Scientist: The target is a DUF2187 domain-containing protein from Loigolactobacillus, and the binder is an antibody Fv.

Target sequence: MSKSNAKVGMIVTVKATEDMQAPFKGRIEKVYENAALLTITDYDARDELNVKALHDKIVVSLKQLKKVS

Starting design: VH: QVQLQESGPGLVKPSQTLSLTCSFSGFSSDYLRLTFGWIRQPSGKGLEWLAHIGVEDITDYNPSLKSRLTISKDTSKNQVSLKITSVTAADTAVYFCAHILIRYRAFDYWGQGTLVTVSS VL: DIQMTQSTSSLSASVGDRVTITCRASQSVYSVLNWYQQKPGKAVKLLIYYASSLQSGVPSRFSGSGSGTDYTLTISSLQQEDFATYFCQQFYDLPLTFGQGTKLEIK

Structure prediction before any mutation:
Amino acid sequence: MSKSNAKVGMIVTVKATEDMQAPFKGRIEKVYENAALLTITDYDARDELNVKALHDKIVVSLKQLKKVS
Amino acid sequence: QVQLQESGPGLVKPSQTLSLTCSFSGFSSDYLRLTFGWIRQPSGKGLEWLAHIGVEDITDYNPSLKSRLTISKDTSKNQVSLKITSVTAADTAVYFCAHILIRYRAFDYWGQGTLVTVSS
Amino acid sequence: DIQMTQSTSSLSASVGDRVTITCRASQSVYSVLNWYQQKPGKAVKLLIYYASSLQSGVPSRFSGSGSGTDYTLTISSLQQEDFATYFCQQFYDLPLTFGQGTKLEIK
């Protein structure tokens, strides 16, 4: 996803990252040059403790984002 | 190469504020996403977790010390800092900074540590 | 708070020995348990995470096992460079807590 297409409030799907074991959904809170800050909204049970440790907040590369259609 | 390096005052007088800095480099991830913590070890004793800081400056503090601790992160300077107010001899320790890999729930990289002595 | 207890504070062994170090948590930590190696004046090294997963670059002679409240670190054939202090640590709940350490000394 490009920076110009990423918008605050957008719901996105994210593939597994270094901090998460499984794909998850999040809401965009901020957009940076190559990344976005997300609030995690849906996640696999395997990531419950990871989401708690992250306080529901994660920064991910824009390249890993897909808009939920 | 991942590198973490602590810097501190060496000697601090009781009741003063202890300030520590950790310089970090060599991480392949965007530095905005990195989580760092501080751990201390009094001479001949065990390790004590103090605090950690992650994305959006979200912090967790050891509740036994929370009123005296401030952790901060400046990604533009590649630094993490810790302040401890109103120090006593009990705060004499080697202070380590470390990176936290959340998925592993572990401190995967540590600095060498820096000794801080609180003495009158 | 979850207390981590390493019942043995010091252990003497020879090169080639099989060494086992134990760690007990005051409540279940659900295998969210790490092992670290510390040598004087050196950065602490992560050995094992999630009770049994070997960190990259750590020799295969190191292994971890256990569940619930009882965990072990095993060194299958002790090498000269393995004389150090070993700490367990739980990352299940805050505050994060460490065992007191087990110092492994040359016999």
């Amino acid at each position: 996803m490009s920076k110009s297409n990423a918008k605050v409030g957008m719901i996105v799907t994210v593939k597994a990252t270094e901090d998460m074991q499984a794909p998850f959904k999040g809401r965009i809170e901020k957009v940076y040059e190559n990344a976005a800050l997300l609030t995690i909204t849906d996640y696999d049970a395997r990531d419950e403790l990871n989401v708690k440790a992250l306080h529901d907040k994660i920064v991910v590369s824009l390249k890993q984002l897909k808009k939920v259609s | 190469q991942v590198q973490l390096q602590e810097s501190g005052p060496g000697l601090v007088k009781p009741s003063q504020t202890l300030s520590l800095t950790c310089s970090f480099s060599g991480f392949s991830s965007d530095y905005l996403r990195l989580t760092f913590g501080w751990i201390r070890q009094p001479s001949g004793k065990g390790l004590e977790w103090l605090a950690h800081i992650g994305v959006e400056d979200i912090t967790d503090y050891n509740p036994s010390l929370k009123s005296r601790l401030t952790i901060s992160k400046d990604t533009s300077k590649n630094q993490v800092s810790l302040k401890i107010t109103s120090v006593t001899a009990a705060d004499t320790a080697v202070y380590f900074c470390a990176h936290i890999l959340i998925r592993y729930r572990a401190f995967d990289y540590w600095g060498q540590g820096t000794l801080v002595t609180v003495s009158s | 708070d979850i207390q981590m207890t390493q019942s043995t504070s010091s252990l003497s062994a020879s090169v080639g020995d099989r060494v086992t170090i134990t760690c007990r948590a005051s409540q279940s930590v659900y295998s969210v348990l790490n092992w670290y190696q510390q040598k004087p004046g050196k950065a602490v090294k992560l050995l094992i995470y999630y009770a049994s997963s070997l960190q990259s670059g750590v020799p295969s002679r190191f292994s971890g096992s256990g569940s619930g409240t009882d965990y072990t670190l095993t060194i299958s054939s002790l090498q000269q460079e393995d004389f150090a202090t070993y700490f367990c640590q739980q990352f299940y709940d805050l505050p994060l807590t460490f065992g007191q350490g087990t110092k492994l000394e040359i016999k």

Where does the antibody sit?

Colleague: Numbering each chain sequentially, it covers the target's acidic loop at T17 to Q21, a helix around L49, and strands bearing K30, K57 and V59. The structures and binding effects are all computed, and would need confirming by experiment.

Scientist: Heavy-chain R103 hydrogen-bonds to the target's T17 backbone and lies against E18, D19 and Q21. What does R103K do?

Colleague: It is predicted to be tolerated, with no gain, so arginine stays. Lysine keeps those contacts and adds target M20. Either long, positive side chain seems to suit this acidic loop.

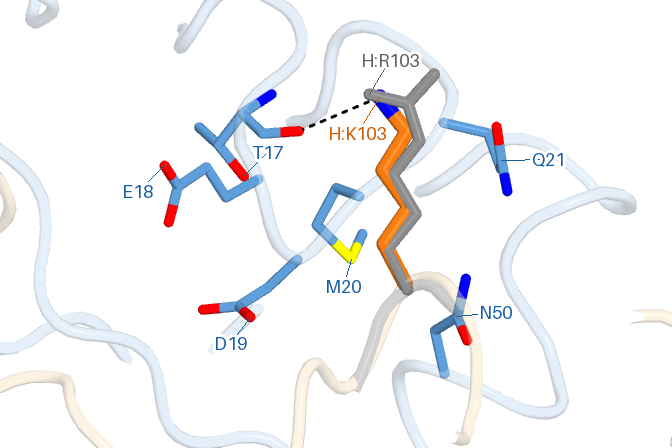
Heavy-chain R103K, with the old side chain gray, the new one orange, and target residues including T17 to Q21 blue. Only one of the repeated predictions is pictured each time, with dashes for its possible hydrogen bonds; a bond that most other predictions lack is treated as absent in the text.

Scientist: Heavy-chain R105 touches target L49 and hydrogen-bonds to its backbone. How about R105L?

Colleague: That mutant is predicted to bind better and becomes the best design so far. Leucine still meets L49, though the hydrogen bond goes, as does the contact between heavy-chain I102 and target A53. Pairing two hydrophobic side chains probably outweighs those losses.

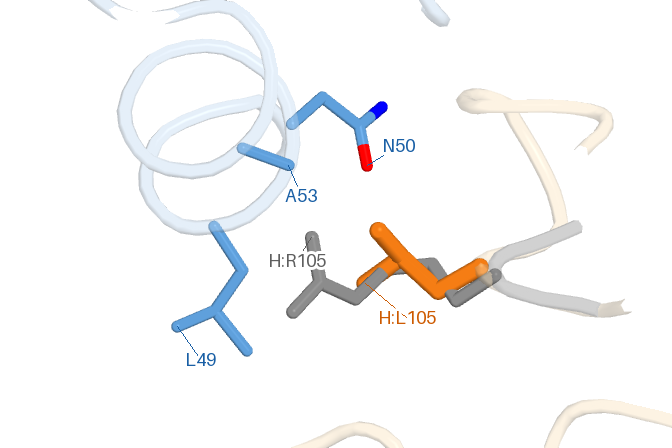
Heavy-chain R105L beside target L49, N50 and A53.

Scientist: And heavy-chain Y104H, where tyrosine has no stable contact with the target?

Colleague: It is level by the score and is not kept. Histidine finds no steady partner either. Elsewhere, heavy-chain R103 gains a hydrogen bond to the target's M20 backbone, while heavy-chain R33 loses touch with target V59.

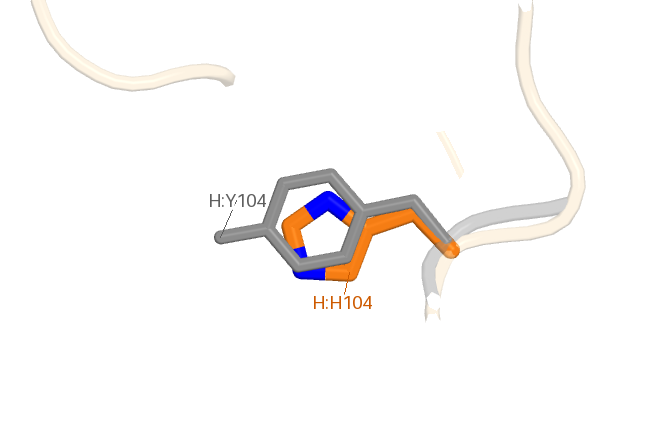
Heavy-chain Y104H, with no target residue near enough to draw.

Scientist: Heavy-chain R103 holds the target's acidic loop, with its own backbone also bonding to Q21. What happens with R103Q?

Colleague: The mutant is predicted to bind far worse, and has no reliable placement on the target. Glutamine can hydrogen-bond but is neutral and shorter. Since lysine is tolerated, positive charge, perhaps together with reach, likely matters.

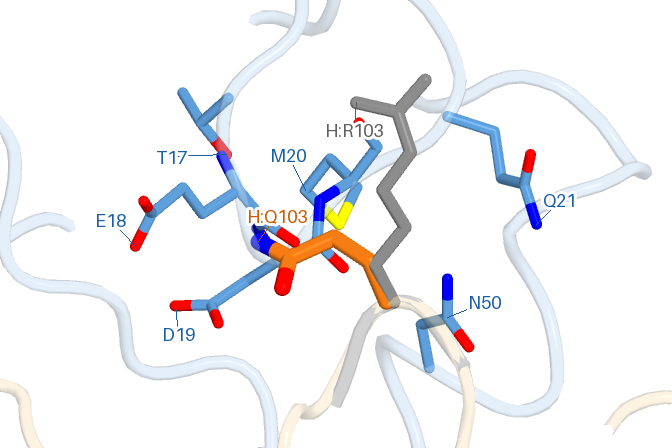
Heavy-chain R103Q laid onto the earlier design's pose, near target T17 to Q21.

Scientist: Heavy-chain L105 rests against target L49. What about L105D?

Colleague: That is predicted to be severely damaging, so leucine remains. The complex is too uncertain to read contacts from, but a carboxylate beside L49 would plausibly shed water without compensation.

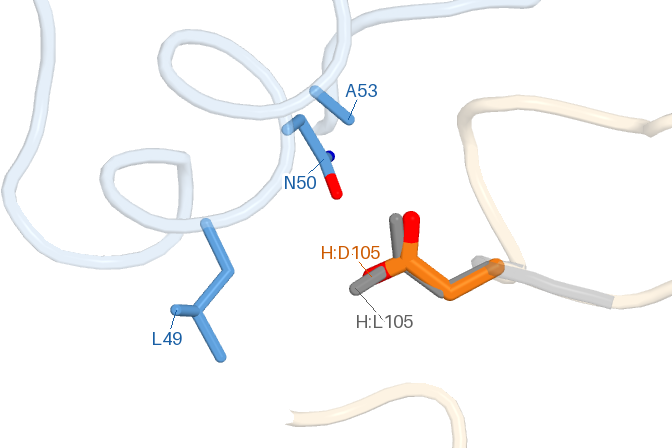
Heavy-chain L105D superimposed on the earlier design's pose, with target L49, N50 and A53.

Scientist: Heavy-chain I58 contacts target H55 and K57. How does I58V fare?

Colleague: It is predicted to bind about equally, and isoleucine stays. Valine keeps H55 but loses K57. Meanwhile, heavy-chain R103 bonds to the target's M20 backbone and light-chain V32 meets target L49, which may offset the loss.

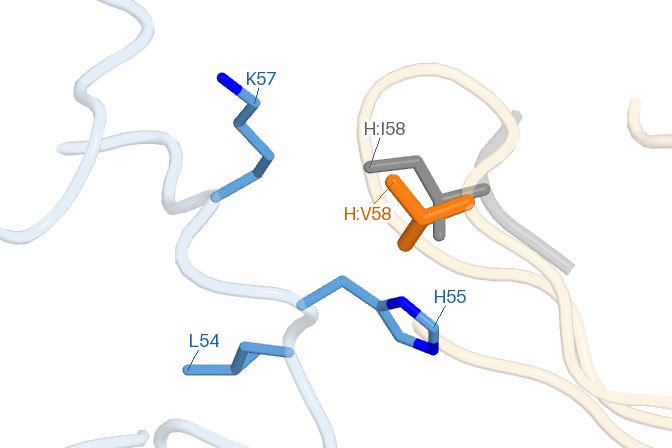
Heavy-chain I58V with target L54, H55 and K57.

Scientist: Light-chain L96 has no persistent target contact. What comes of L96A?

Colleague: The edit is predicted to be neutral and is not carried forward. Alanine makes no lasting contact either, so trimming this side chain probably takes little from the interface.

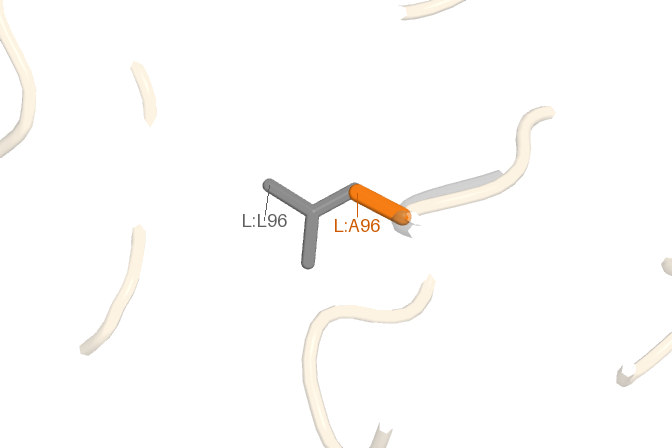
Light-chain L96A, with no target residue within drawing distance.

Scientist: Light-chain Y92 sits against target L49. And Y92M?

Colleague: This mutant is superior by the score, so the best design so far now combines it with heavy-chain R105L. Methionine touches the same L49, so the contacts alone don't explain the gain. Its flexible, nonpolar chain may fit the leucine more closely than a rigid ring.

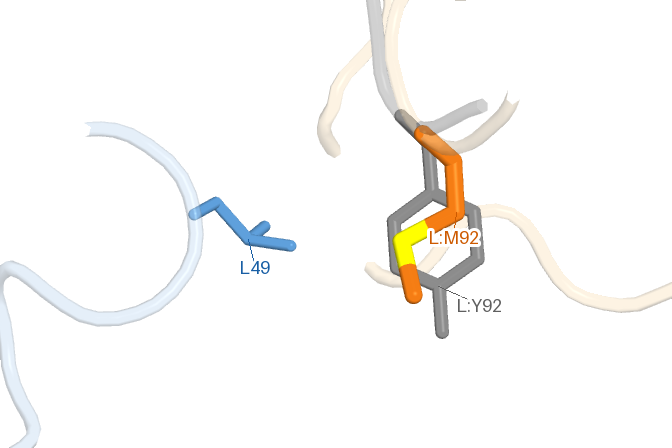
Light-chain Y92M next to target L49.

Scientist: On that background, what does heavy-chain L105R do to the design, given leucine's contact with target L49?

Colleague: It is predicted to bind far worse. Arginine touches L49, hydrogen-bonds to its backbone and to target N50, and restores the contact of heavy-chain I102 with target A53. Those additions apparently cannot pay for placing a charge against a hydrophobic spot.

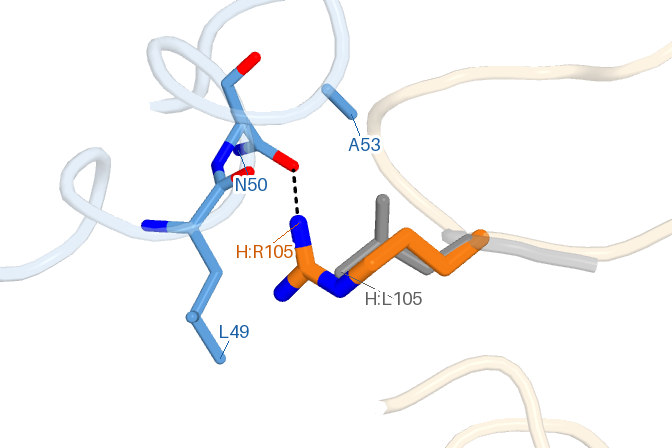
Heavy-chain L105R facing target L49, N50 and A53.

Scientist: Heavy-chain E56 forms a salt bridge with target K30, touches L37 and hydrogen-bonds to Y32, while heavy-chain R103 engages the acidic loop. What about E56W/R103Q?

Colleague: The pair is far inferior by the score, with no dependable binding geometry. R103Q is already predicted to be very damaging alone, so tryptophan's share is unknown, although it cannot form the salt bridge.

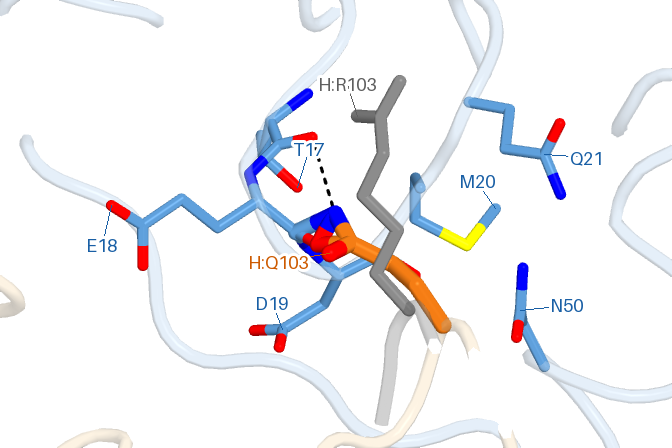
Heavy-chain R103Q from the double mutant, with target T17 to Q21.

Scientist: Heavy-chain S29 hydrogen-bonds to target E18, and heavy-chain E56 pairs with target K30. How does S29G/E56K do?

Colleague: It is predicted to bind much worse, and its position on the target is unresolved. Glycine removes the hydroxyl, and lysine puts a positive charge near K30. Either or both could be responsible.

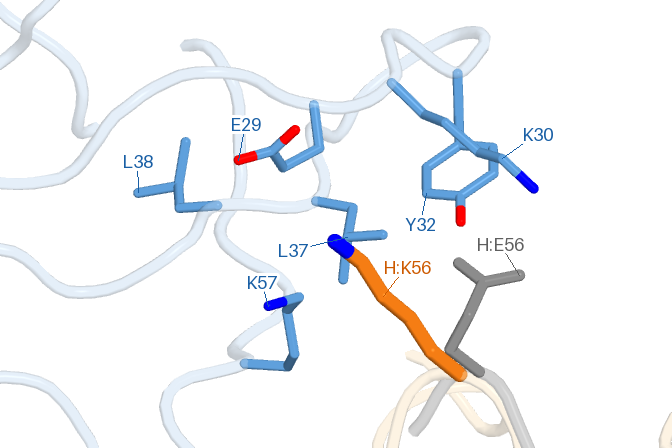
Heavy-chain E56K laid onto the earlier design's pose, near target K30, Y32, L37 and K57.

Scientist: Take heavy-chain S29Y/light-chain V32E. The serine bonds to target E18, and the valine only grazes target L49. What is the result?

Colleague: Together they are predicted to be highly damaging, and no trustworthy complex emerges. Tyrosine might crowd E18, and glutamate might sit poorly beside hydrophobic L49, but their effects cannot be separated.

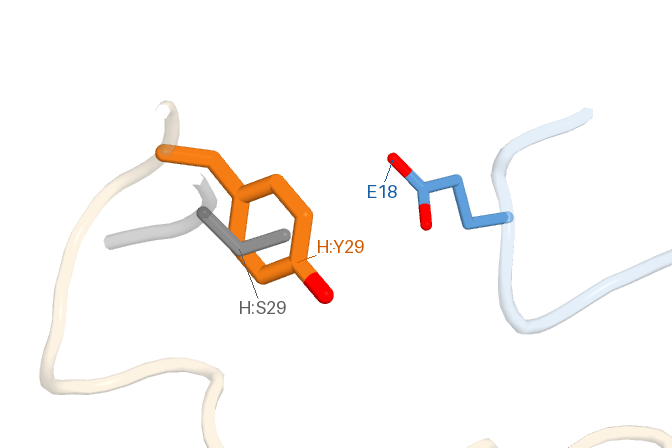
Heavy-chain S29Y beside target E18.

Scientist: Heavy-chain V55 nestles against target K57 and V59. What does V55Y give?

Colleague: A mutant far inferior by the score, so valine stays. Tyrosine hydrogen-bonds to target D19 and touches L54, K57, I58 and V59, so the contacts don't account for the drop. The ring may be too bulky for a space that valine fills comfortably.

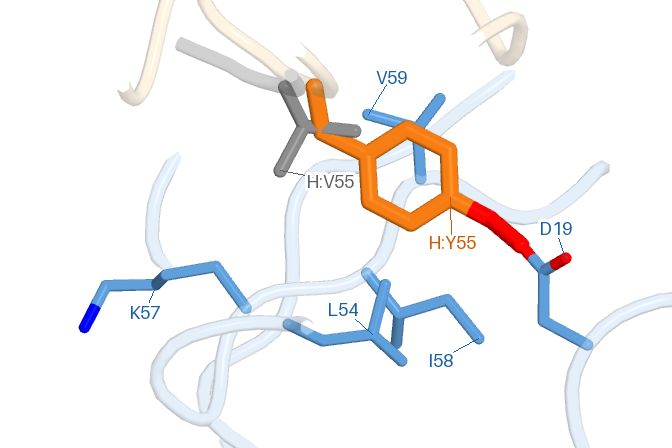
Heavy-chain V55Y among target D19, L54, K57, I58 and V59.

Scientist: Back at heavy-chain L105, which leans on target L49, what about L105Q?

Colleague: It is predicted to bind worse. Glutamine touches L49 and hydrogen-bonds to its backbone and to target N50. Heavy-chain I102 regains target A53, but heavy-chain R103 loses its bond to target T17. Leucine outranks glutamine, arginine and aspartate here, suggesting that nonpolar packing counts for more than hydrogen bonding.

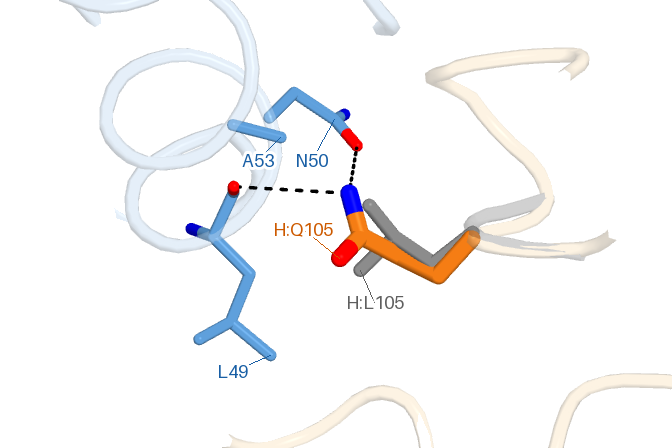
Heavy-chain L105Q alongside target L49, N50 and A53.

Scientist: Consider heavy-chain D30N/light-chain Y30R. The aspartate just brushes target A35, and the tyrosine has no consistent target contact. How does that compare?

Colleague: It is predicted to bind far better, and both edits join the best design so far. The arginine forms a salt bridge with target E48, while the asparagine still only skims A35. Heavy-chain L32 gains packing against target V59, and heavy-chain R33 against target D19. The new charge pair could help, as could removing a negative charge from a binder facing an acidic loop, but no mutant isolates either edit.

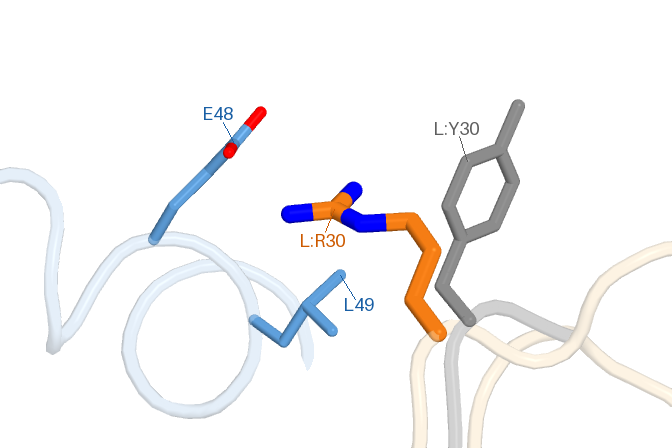
Light-chain Y30R with target E48 and L49.

Scientist: Heavy-chain R103 now bonds to the target's T17 and M20 backbones and touches E18, D19 and Q21. What does R103K do here?

Colleague: It is again predicted to be tolerated without advantage, so arginine is retained. Lysine trades the M20 hydrogen bond for packing there and keeps the other contacts, consistent with charge mattering more than the exact bonds.

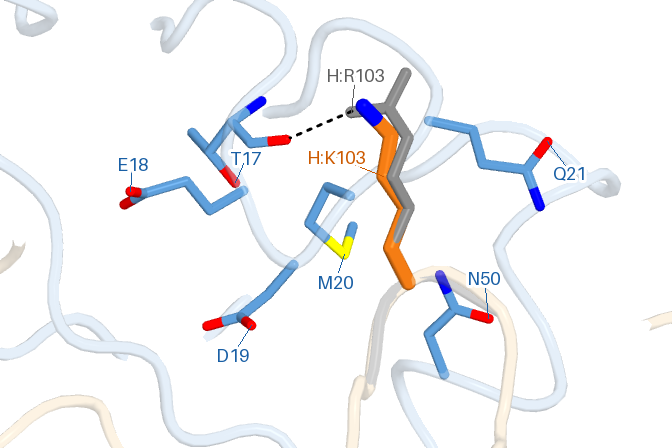
Heavy-chain R103K against target T17 to Q21 and N50.

Scientist: Which design is best overall?

Colleague: The one carrying heavy-chain D30N/R105L and light-chain Y30R/Y92M. It is predicted to bind far better than the start, with a confidently modelled interface.

Final design: VH: QVQLQESGPGLVKPSQTLSLTCSFSGFSSNYLRLTFGWIRQPSGKGLEWLAHIGVEDITDYNPSLKSRLTISKDTSKNQVSLKITSVTAADTAVYFCAHILIRYLAFDYWGQGTLVTVSS VL: DIQMTQSTSSLSASVGDRVTITCRASQSVRSVLNWYQQKPGKAVKLLIYYASSLQSGVPSRFSGSGSGTDYTLTISSLQQEDFATYFCQQFMDLPLTFGQGTKLEIK

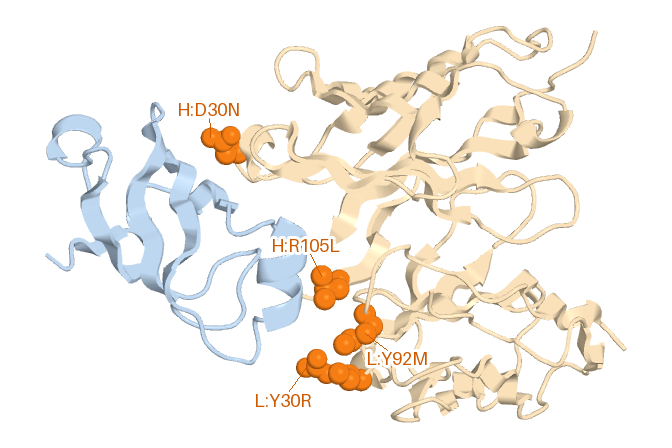
The whole final complex, with the target pale blue, the binder pale orange, and side chains that differ from the start as orange spheres.

Scientist: So what does this target want from a binder?

Colleague: At its acidic loop, the predictions favor a long, positive side chain at heavy-chain 103, either arginine or lysine, alongside heavy-chain R33 pairing with target D19. Around target L49 they favor nonpolar side chains, namely heavy-chain L105 and light-chain M92. Against target K57 and V59, compact valine is preferred to tyrosine at heavy-chain 55.

The favored design also matches charges: heavy-chain E56 with target K30, light-chain D93 with target K52, and light-chain R30, which arrives together with neutral heavy-chain N30, with target E48. The separate worth of these pairs is unknown. Heavy-chain 58 and 104 and light-chain 96 accept the smaller residues tried.

The predictions argue against neutralizing heavy-chain 103, putting polar or charged residues at heavy-chain 105, or placing a bulky ring at heavy-chain 55, even where such an edit adds hydrogen bonds.